The antibody Fv in this exercise covers a patch of helix, loop and strand on an Lrp/AsnC family transcriptional regulator from the Rhizobium/Agrobacterium group. The patch mixes acidic side chains with aromatic and aliphatic ones.

Target: MKPIFVQLRCAPGKTYEVADAIYKTELVSELYSTSGDWDLLLKIYLPEGEEIGKFVNEKIASIAGIERSLTTLTFTAF

Starting Fv: VH: EVQLQQSGAELVRPGASVKLSCTASGFTFTNDAAHWVKQRPEQGLEWIGRILIQRGITRYAPKFQDKATITADTSSNTAYLQLSSLTSEDTAVYYCTRSLPEFLRVMGYWGQGTTLTVSS VL: DIQMTQTTSSLSASLGDRVTISCRASQDVSGFLNWYQQKPDGTVKLLIYYASNLQSGVPSRFSGSGSGTDYSLTISNLEQEDIATYFCQQSNKYPSTFGGGTKLEIK

Folding the sequences together gives this model.
Amino acid sequence: MKPIFVQLRCAPGKTYEVADAIYKTELVSELYSTSGDWDLLLKIYLPEGEEIGKFVNEKIASIAGIERSLTTLTFTAF
Amino acid sequence: EVQLQQSGAELVRPGASVKLSCTASGFTFTNDAAHWVKQRPEQGLEWIGRILIQRGITRYAPKFQDKATITADTSSNTAYLQLSSLTSEDTAVYYCTRSLPEFLRVMGYWGQGTTLTVSS
Amino acid sequence: DIQMTQTTSSLSASLGDRVTISCRASQDVSGFLNWYQQKPDGTVKLLIYYASNLQSGVPSRFSGSGSGTDYSLTISNLEQEDIATYFCQQSNKYPSTFGGGTKLEIK
């Protein structure tokens, strides 16, 4: 089962609040704060057949304090 | 390899409290959960609750909300289940589990079980 | 709460047989359905998670299938070590709930 990665840009001052909300969802395997244009990086395992766009939109991007998200699909693990 | 070792059998009187322990070895996960499960022969398996280990956030089945307290000590890799105001209905085998790192609600690894007997 | 039903409480089969154990949820669990094996000595281990994913170290003769409310565990080529009770569990909504179990005996 391959993960997807989601990067989040949070509203100023909201990164810890968003991270706490994501942690409490129990939907992410790994969660990191990051430098640069993005504030958080999420590693998420989705079950086969799950609609990725709907999942991210409904379960992640809906959390208050998120301004932008970028979902990266994975194909091959080396 | 992941191994869970639970504390030994307990024989206690009604009205007392008991604290069961479960120590994990071989874990280096950054995010995981410990779940507790009760088994009585006629009632099957019942999920008691879980703790999100790293931040200590708990969730309980409504039936156990006023009966059970789940805690963890990350320094010793040990999870605990405390049961209060014991009655004969609490006589059961109690399993601790640790989640899969991919899915925190999946009980990936199981301890050997601890038998609790509540008797007058 | 989501009620999980395993209508077959006991099942007897021969070595080498293929058996299928059914599990039904009272409402859609969206594939968040796991299978556990409990040996007679009380040892429990995860077999299948999220309906069809085989846990590491579990023999490939175990497989899971289903969606929505209806799920099943299939054991092909039964071996003596497969004597156990098999439980389904939904992990879609709290409180997590288990089926009543299916005890498998080998003739």

Numbering is sequential along each chain. Binder residues are marked heavy-chain or light-chain, and all others belong to the target. Every structure and outcome here is a computer prediction, not a measurement. Each variant is built from, and compared with, the best design so far, called the incumbent.

Problem: Heavy-chain Leu104, in CDR-H3, rests against Glu26. What does Leu104→Pro do?

Solution: The variant is predicted to bind far better and becomes the incumbent. Proline touches both Glu26 and Val28, while heavy-chain Arg105 trades its Glu26 salt bridge for a hydrogen bond to the Thr25 backbone and contact with Leu27. The rigid ring probably holds the loop in a shape that fits.

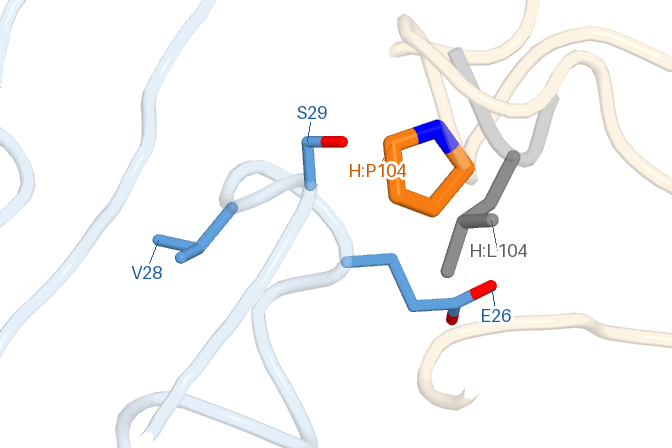
Heavy-chain Leu104→Pro near Glu26, Val28 and Ser29, with the old side chain gray, the new one orange and target residues blue. These views use one predicted model apiece and draw its polar contacts as dashes; some don't hold up in repeat predictions, and the text doesn't count them.

Problem: Heavy-chain Gln54 and Pro101 make backbone hydrogen bonds with Tyr23 and Ser29 respectively, and heavy-chain Pro104 touches Glu26 and Val28. How does Gln54→Arg + Pro101→Lys + Pro104→Leu fare?

Solution: It is predicted to bind worse. The arginine only grazes Tyr23, the lysine finds no lasting partner, and the leucine misses Val28. Removing two prolines may loosen the loop, though the three effects cannot be separated.

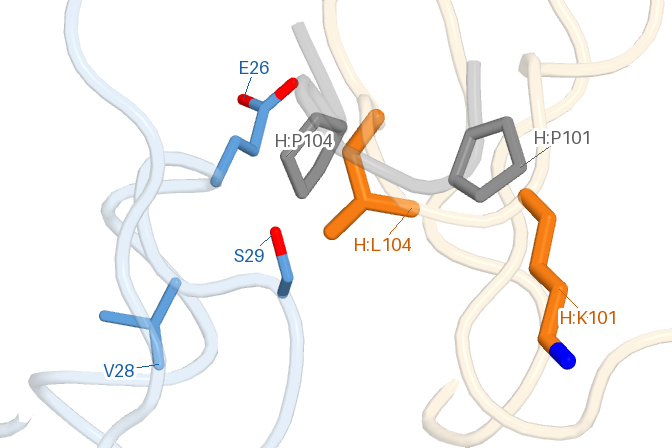
Heavy-chain Pro104→Leu and Pro101→Lys beside Glu26, Val28 and Ser29.

Problem: Heavy-chain Thr30 lightly brushes Tyr23, Ser29 and Glu30. What follows from Thr30→Met?

Solution: The substitution is predicted to be harmless, but no improvement, so the incumbent stays. Methionine lies against Glu30, Leu31 and Tyr32, yet this extra contact apparently adds little.

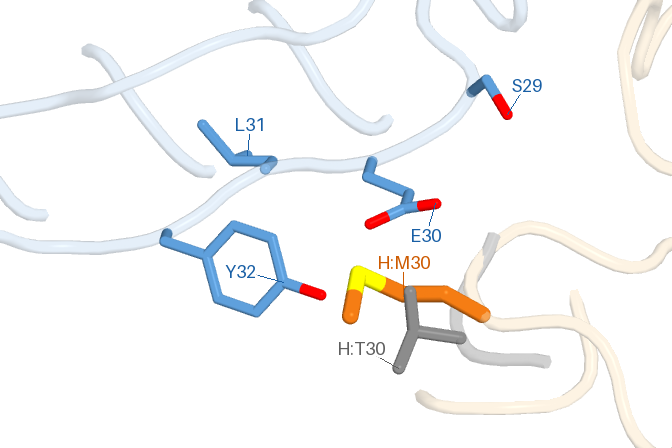
Heavy-chain Thr30→Met with Ser29, Glu30, Leu31 and Tyr32.

Problem: Heavy-chain Leu52 touches Tyr23 and Glu26, heavy-chain Arg105 lies along Thr25 to Leu27, and light-chain Tyr94 hydrogen-bonds to Glu26. What happens with heavy-chain Leu52→Tyr + heavy-chain Arg105→Glu + light-chain Tyr94→Met?

Solution: Predicted binding is far worse, and the Fv can no longer be placed reliably on the target. A new negative charge beside Glu26 is a plausible cause, but either other substitution could contribute.

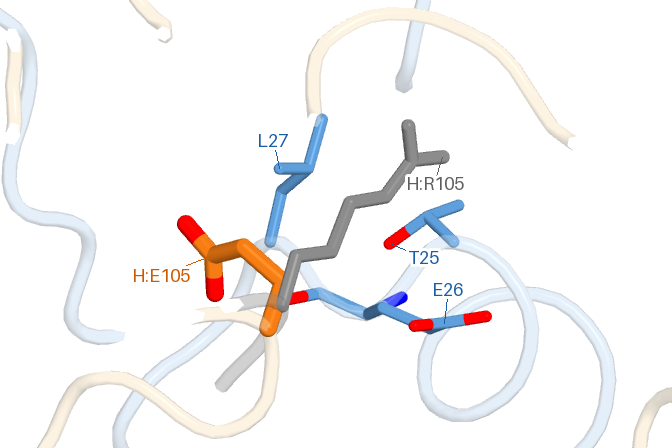
Heavy-chain Arg105→Glu with Thr25, Glu26 and Leu27.

Problem: Heavy-chain Ile57 sits against Tyr23 and Lys24 on a target helix. What is the effect of Ile57→Gln?

Solution: Predicted binding is about the same, and the incumbent stands. Glutamine keeps both contacts and hydrogen-bonds to Asp20, a gain perhaps offset by the cost of taking a polar group out of water.

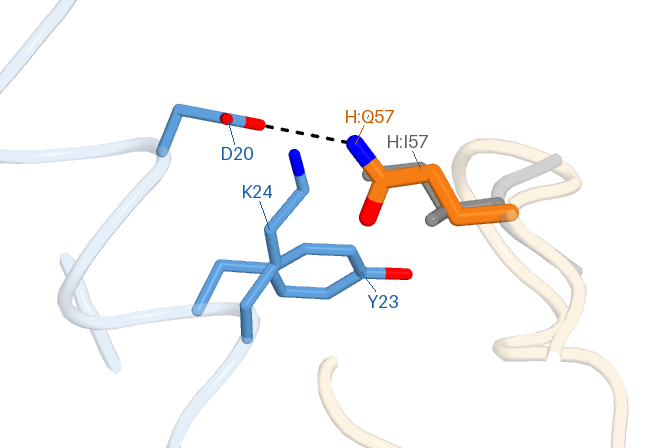
Heavy-chain Ile57→Gln beside Asp20, Tyr23 and Lys24.

Problem: Light-chain Tyr50 leans on Pro47. How does Tyr50→Leu compare?

Solution: This substitution is predicted to be harmful. Leucine reaches Met1 and Pro47, but the heavy chain loses backbone hydrogen bonds with Tyr23 and Ser29, along with a Val28 contact. A flat ring against the proline may help seat the whole Fv.

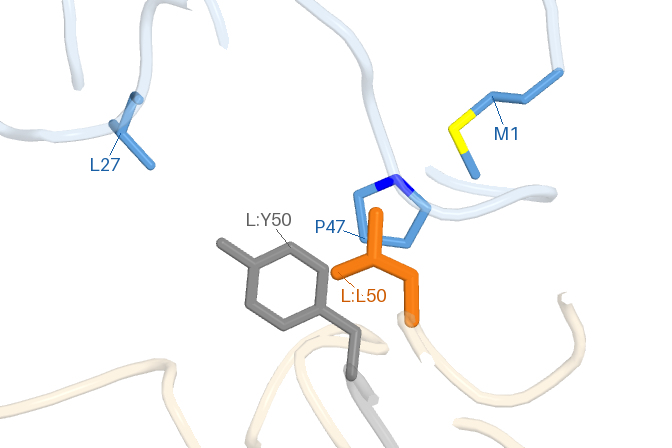
Light-chain Tyr50→Leu with Met1, Leu27 and Pro47.

Problem: Heavy-chain Arg55 touches Tyr23, heavy-chain Ile57 touches Tyr23 and Lys24, and heavy-chain Glu102 touches Tyr45. What comes of Arg55→Lys + Ile57→Phe + Glu102→Asp?

Solution: The variant is predicted to bind better, and all three substitutions pass into the new incumbent. The lysine forms a salt bridge with Asp20, and the phenylalanine spreads over Asp20, Tyr23 and Lys24. The aspartate hydrogen-bonds to Ser29 and retains Tyr45, although it sits near the like charge of Glu30. Better coverage of the helix and the new polar bonds may outweigh a few contacts lost elsewhere, but no single substitution can be credited.

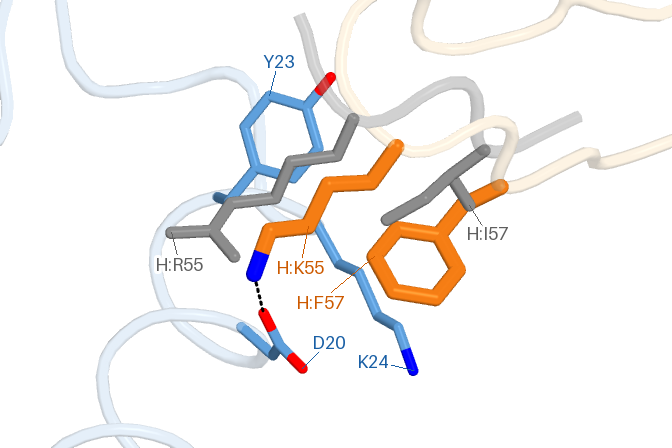
Heavy-chain Ile57→Phe and Arg55→Lys with Asp20, Tyr23 and Lys24.

Problem: Heavy-chain Pro104 now rests on Glu26. What does Pro104→Tyr bring?

Solution: The prediction is for worse binding. Tyrosine touches Tyr23 as well as Glu26, but heavy-chain Asn31 loses its Tyr23 contact and its hydrogen bonds to the Val28 and Ser29 backbone. The bulky ring seems to displace a useful neighbour.

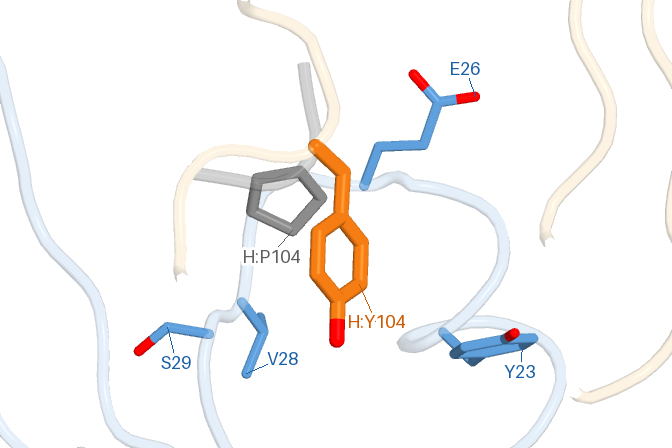
Heavy-chain Pro104→Tyr among Tyr23, Glu26, Val28 and Ser29.

Problem: Light-chain Tyr50 now covers Met1, Leu46 and Pro47. How does Tyr50→Asp fare?

Solution: It is predicted to bind far worse, with no dependable binding arrangement. A short, charged side chain is probably a poor cover for this nonpolar patch.

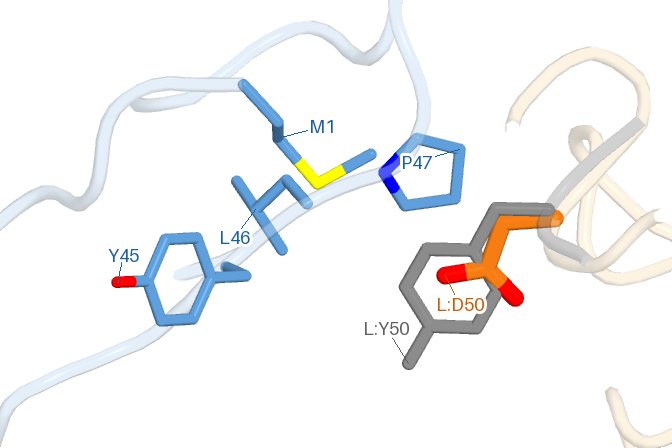
Light-chain Tyr50→Asp, overlaid on the earlier design's pose, with Met1, Tyr45, Leu46 and Pro47.

Problem: Heavy-chain Arg105 hydrogen-bonds to the Thr25 backbone and lies against Glu26 and Leu27. What results from Arg105→Asp?

Solution: The substitution is predicted to be very harmful. Aspartate hardly reaches Glu26 or Leu27, and heavy-chain Lys55 loses its backbone bond with Tyr23. Reach and charge probably both matter, which also fits the earlier variant with glutamate here.

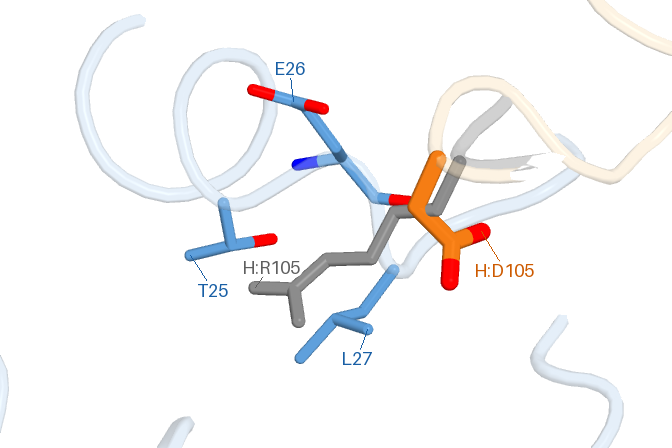
Heavy-chain Arg105→Asp beside Thr25, Glu26 and Leu27.

Problem: Heavy-chain Pro104 still contacts Glu26. What about Pro104→Asp?

Solution: Far worse binding is predicted, and the model settles on no trustworthy complex. Aspartate gives up the ring's rigidity and would probably repel Glu26. Together with leucine and tyrosine, this suggests a position that prefers something compact, stiff and uncharged.

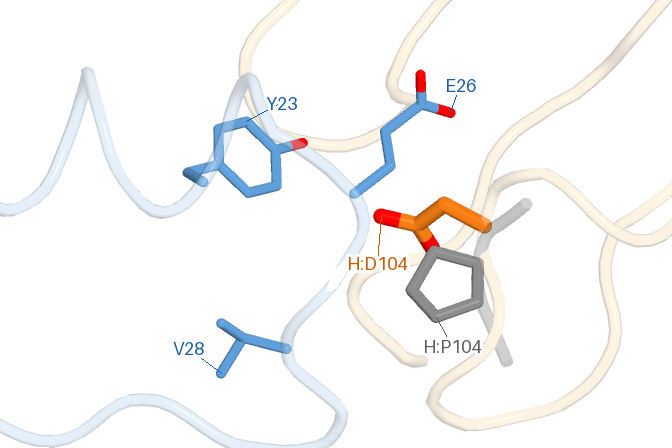
Heavy-chain Pro104→Asp, superimposed on the earlier design's pose, with Tyr23, Glu26 and Val28.

Problem: Light-chain Tyr94 hydrogen-bonds to Glu26. What happens when Tyr94→Phe removes its hydroxyl?

Solution: The change is predicted to be roughly neutral and is not kept. Phenylalanine makes no persistent target contact, and heavy-chain Lys55 loses its backbone bond with Tyr23. The hydroxyl's bond appears dispensable.

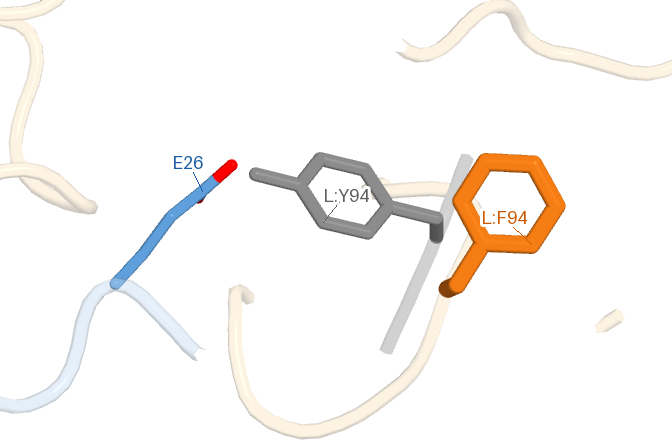
Light-chain Tyr94→Phe and Glu26.

Problem: Heavy-chain Gln54 makes a backbone bond with Tyr23, heavy-chain Asp102 engages Ser29 and Tyr45 near Glu30, and light-chain Phe32 touches Leu27 and Pro47. What do heavy-chain Gln54→Glu + heavy-chain Asp102→Arg + light-chain Phe32→Ile do together?

Solution: The combination is predicted to bind worse. The glutamate keeps the backbone bond, and the arginine removes the like-charge pairing with Glu30 while hydrogen-bonding to Tyr45 instead of Ser29. The isoleucine scarcely meets Leu27 or Pro47. Lost aromatic packing may be responsible, but this variant does not isolate it.

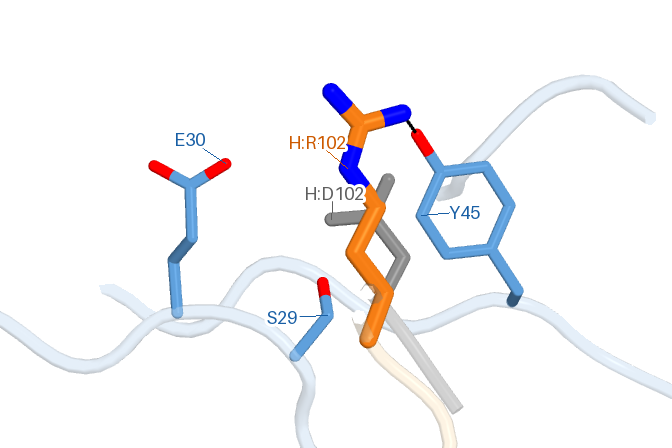
Heavy-chain Asp102→Arg with Ser29, Glu30 and Tyr45.

Problem: Light-chain Tyr50 remains over Met1, Leu46 and Pro47. What is the effect of Tyr50→Lys?

Solution: Binding is predicted to be far worse, leaving no credible docked structure. Both charges do badly here and leucine also falls short, so the patch seems to prefer a broad, uncharged ring.

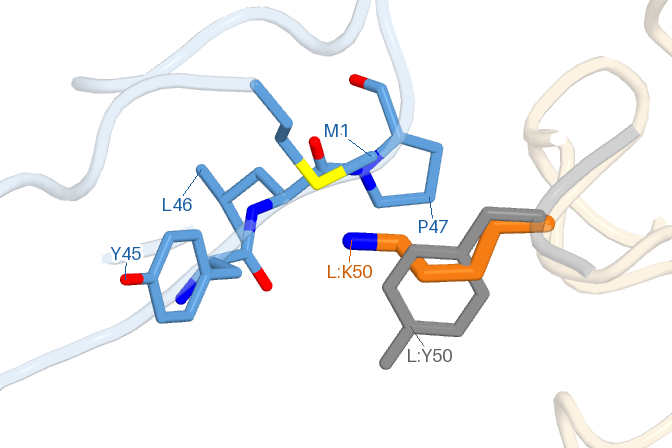
Light-chain Tyr50→Lys, placed on the earlier design's pose, with Met1, Tyr45, Leu46 and Pro47.

Problem: Heavy-chain His35 only just reaches Glu26. How does His35→Arg turn out?

Solution: The substitution is predicted to be helpful and enters the incumbent. Arginine forms a salt bridge with Glu26 and heavy-chain Pro104 regains Val28, while light-chain Tyr94 loses its hydrogen bond to Glu26. The longer, positive side chain probably gives that acid a better partner.

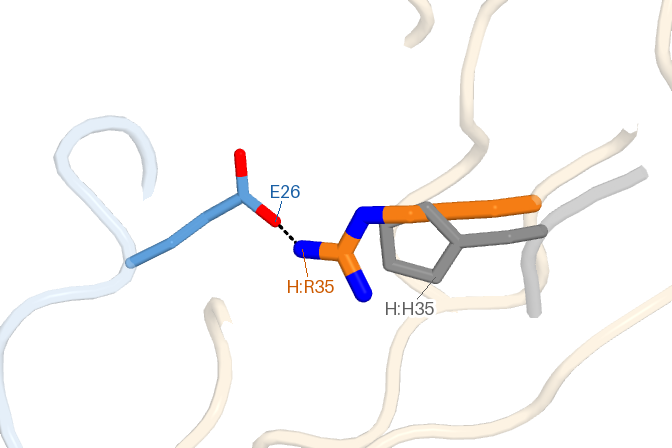
Heavy-chain His35→Arg and Glu26.

This incumbent is the best design overall. It carries heavy-chain His35→Arg + Arg55→Lys + Ile57→Phe + Glu102→Asp + Leu104→Pro, has a confidently modelled interface, and is predicted to bind far better than the starting Fv.

Final Fv: VH: EVQLQQSGAELVRPGASVKLSCTASGFTFTNDAARWVKQRPEQGLEWIGRILIQKGFTRYAPKFQDKATITADTSSNTAYLQLSSLTSEDTAVYYCTRSLPDFPRVMGYWGQGTTLTVSS VL: DIQMTQTTSSLSASLGDRVTISCRASQDVSGFLNWYQQKPDGTVKLLIYYASNLQSGVPSRFSGSGSGTDYSLTISNLEQEDIATYFCQQSNKYPSTFGGGTKLEIK

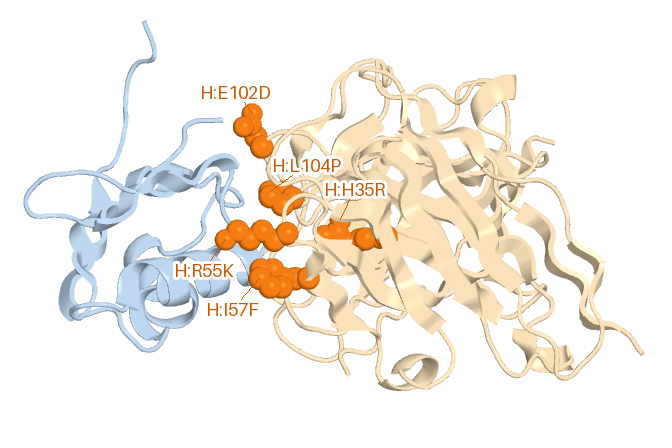
The final complex, with the target pale blue, the binder pale orange and side chains that differ from the start as orange spheres.

The predictions favor a binder organized around Glu26, with heavy-chain Arg35 and Arg50 supplying salt bridges, a compact heavy-chain Pro104 against Glu26 and Val28, and the long heavy-chain Arg105 reaching the Thr25 backbone and Leu27. They also favor aromatic cover for the nonpolar patch around Met1, Leu46 and Pro47, above all from light-chain Tyr50. Heavy-chain Lys55 and Phe57 on the Asp20, Tyr23 and Lys24 helix, and heavy-chain Asp102 at Ser29, are supported only as a group.

Heavy-chain position 30 and light-chain position 94 appear more forgiving. The predictions argue against acids at heavy-chain positions 104 and 105, either charge at light-chain position 50, and bulk at heavy-chain position 104 that costs heavy-chain Asn31 its hydrogen bonds to the target backbone.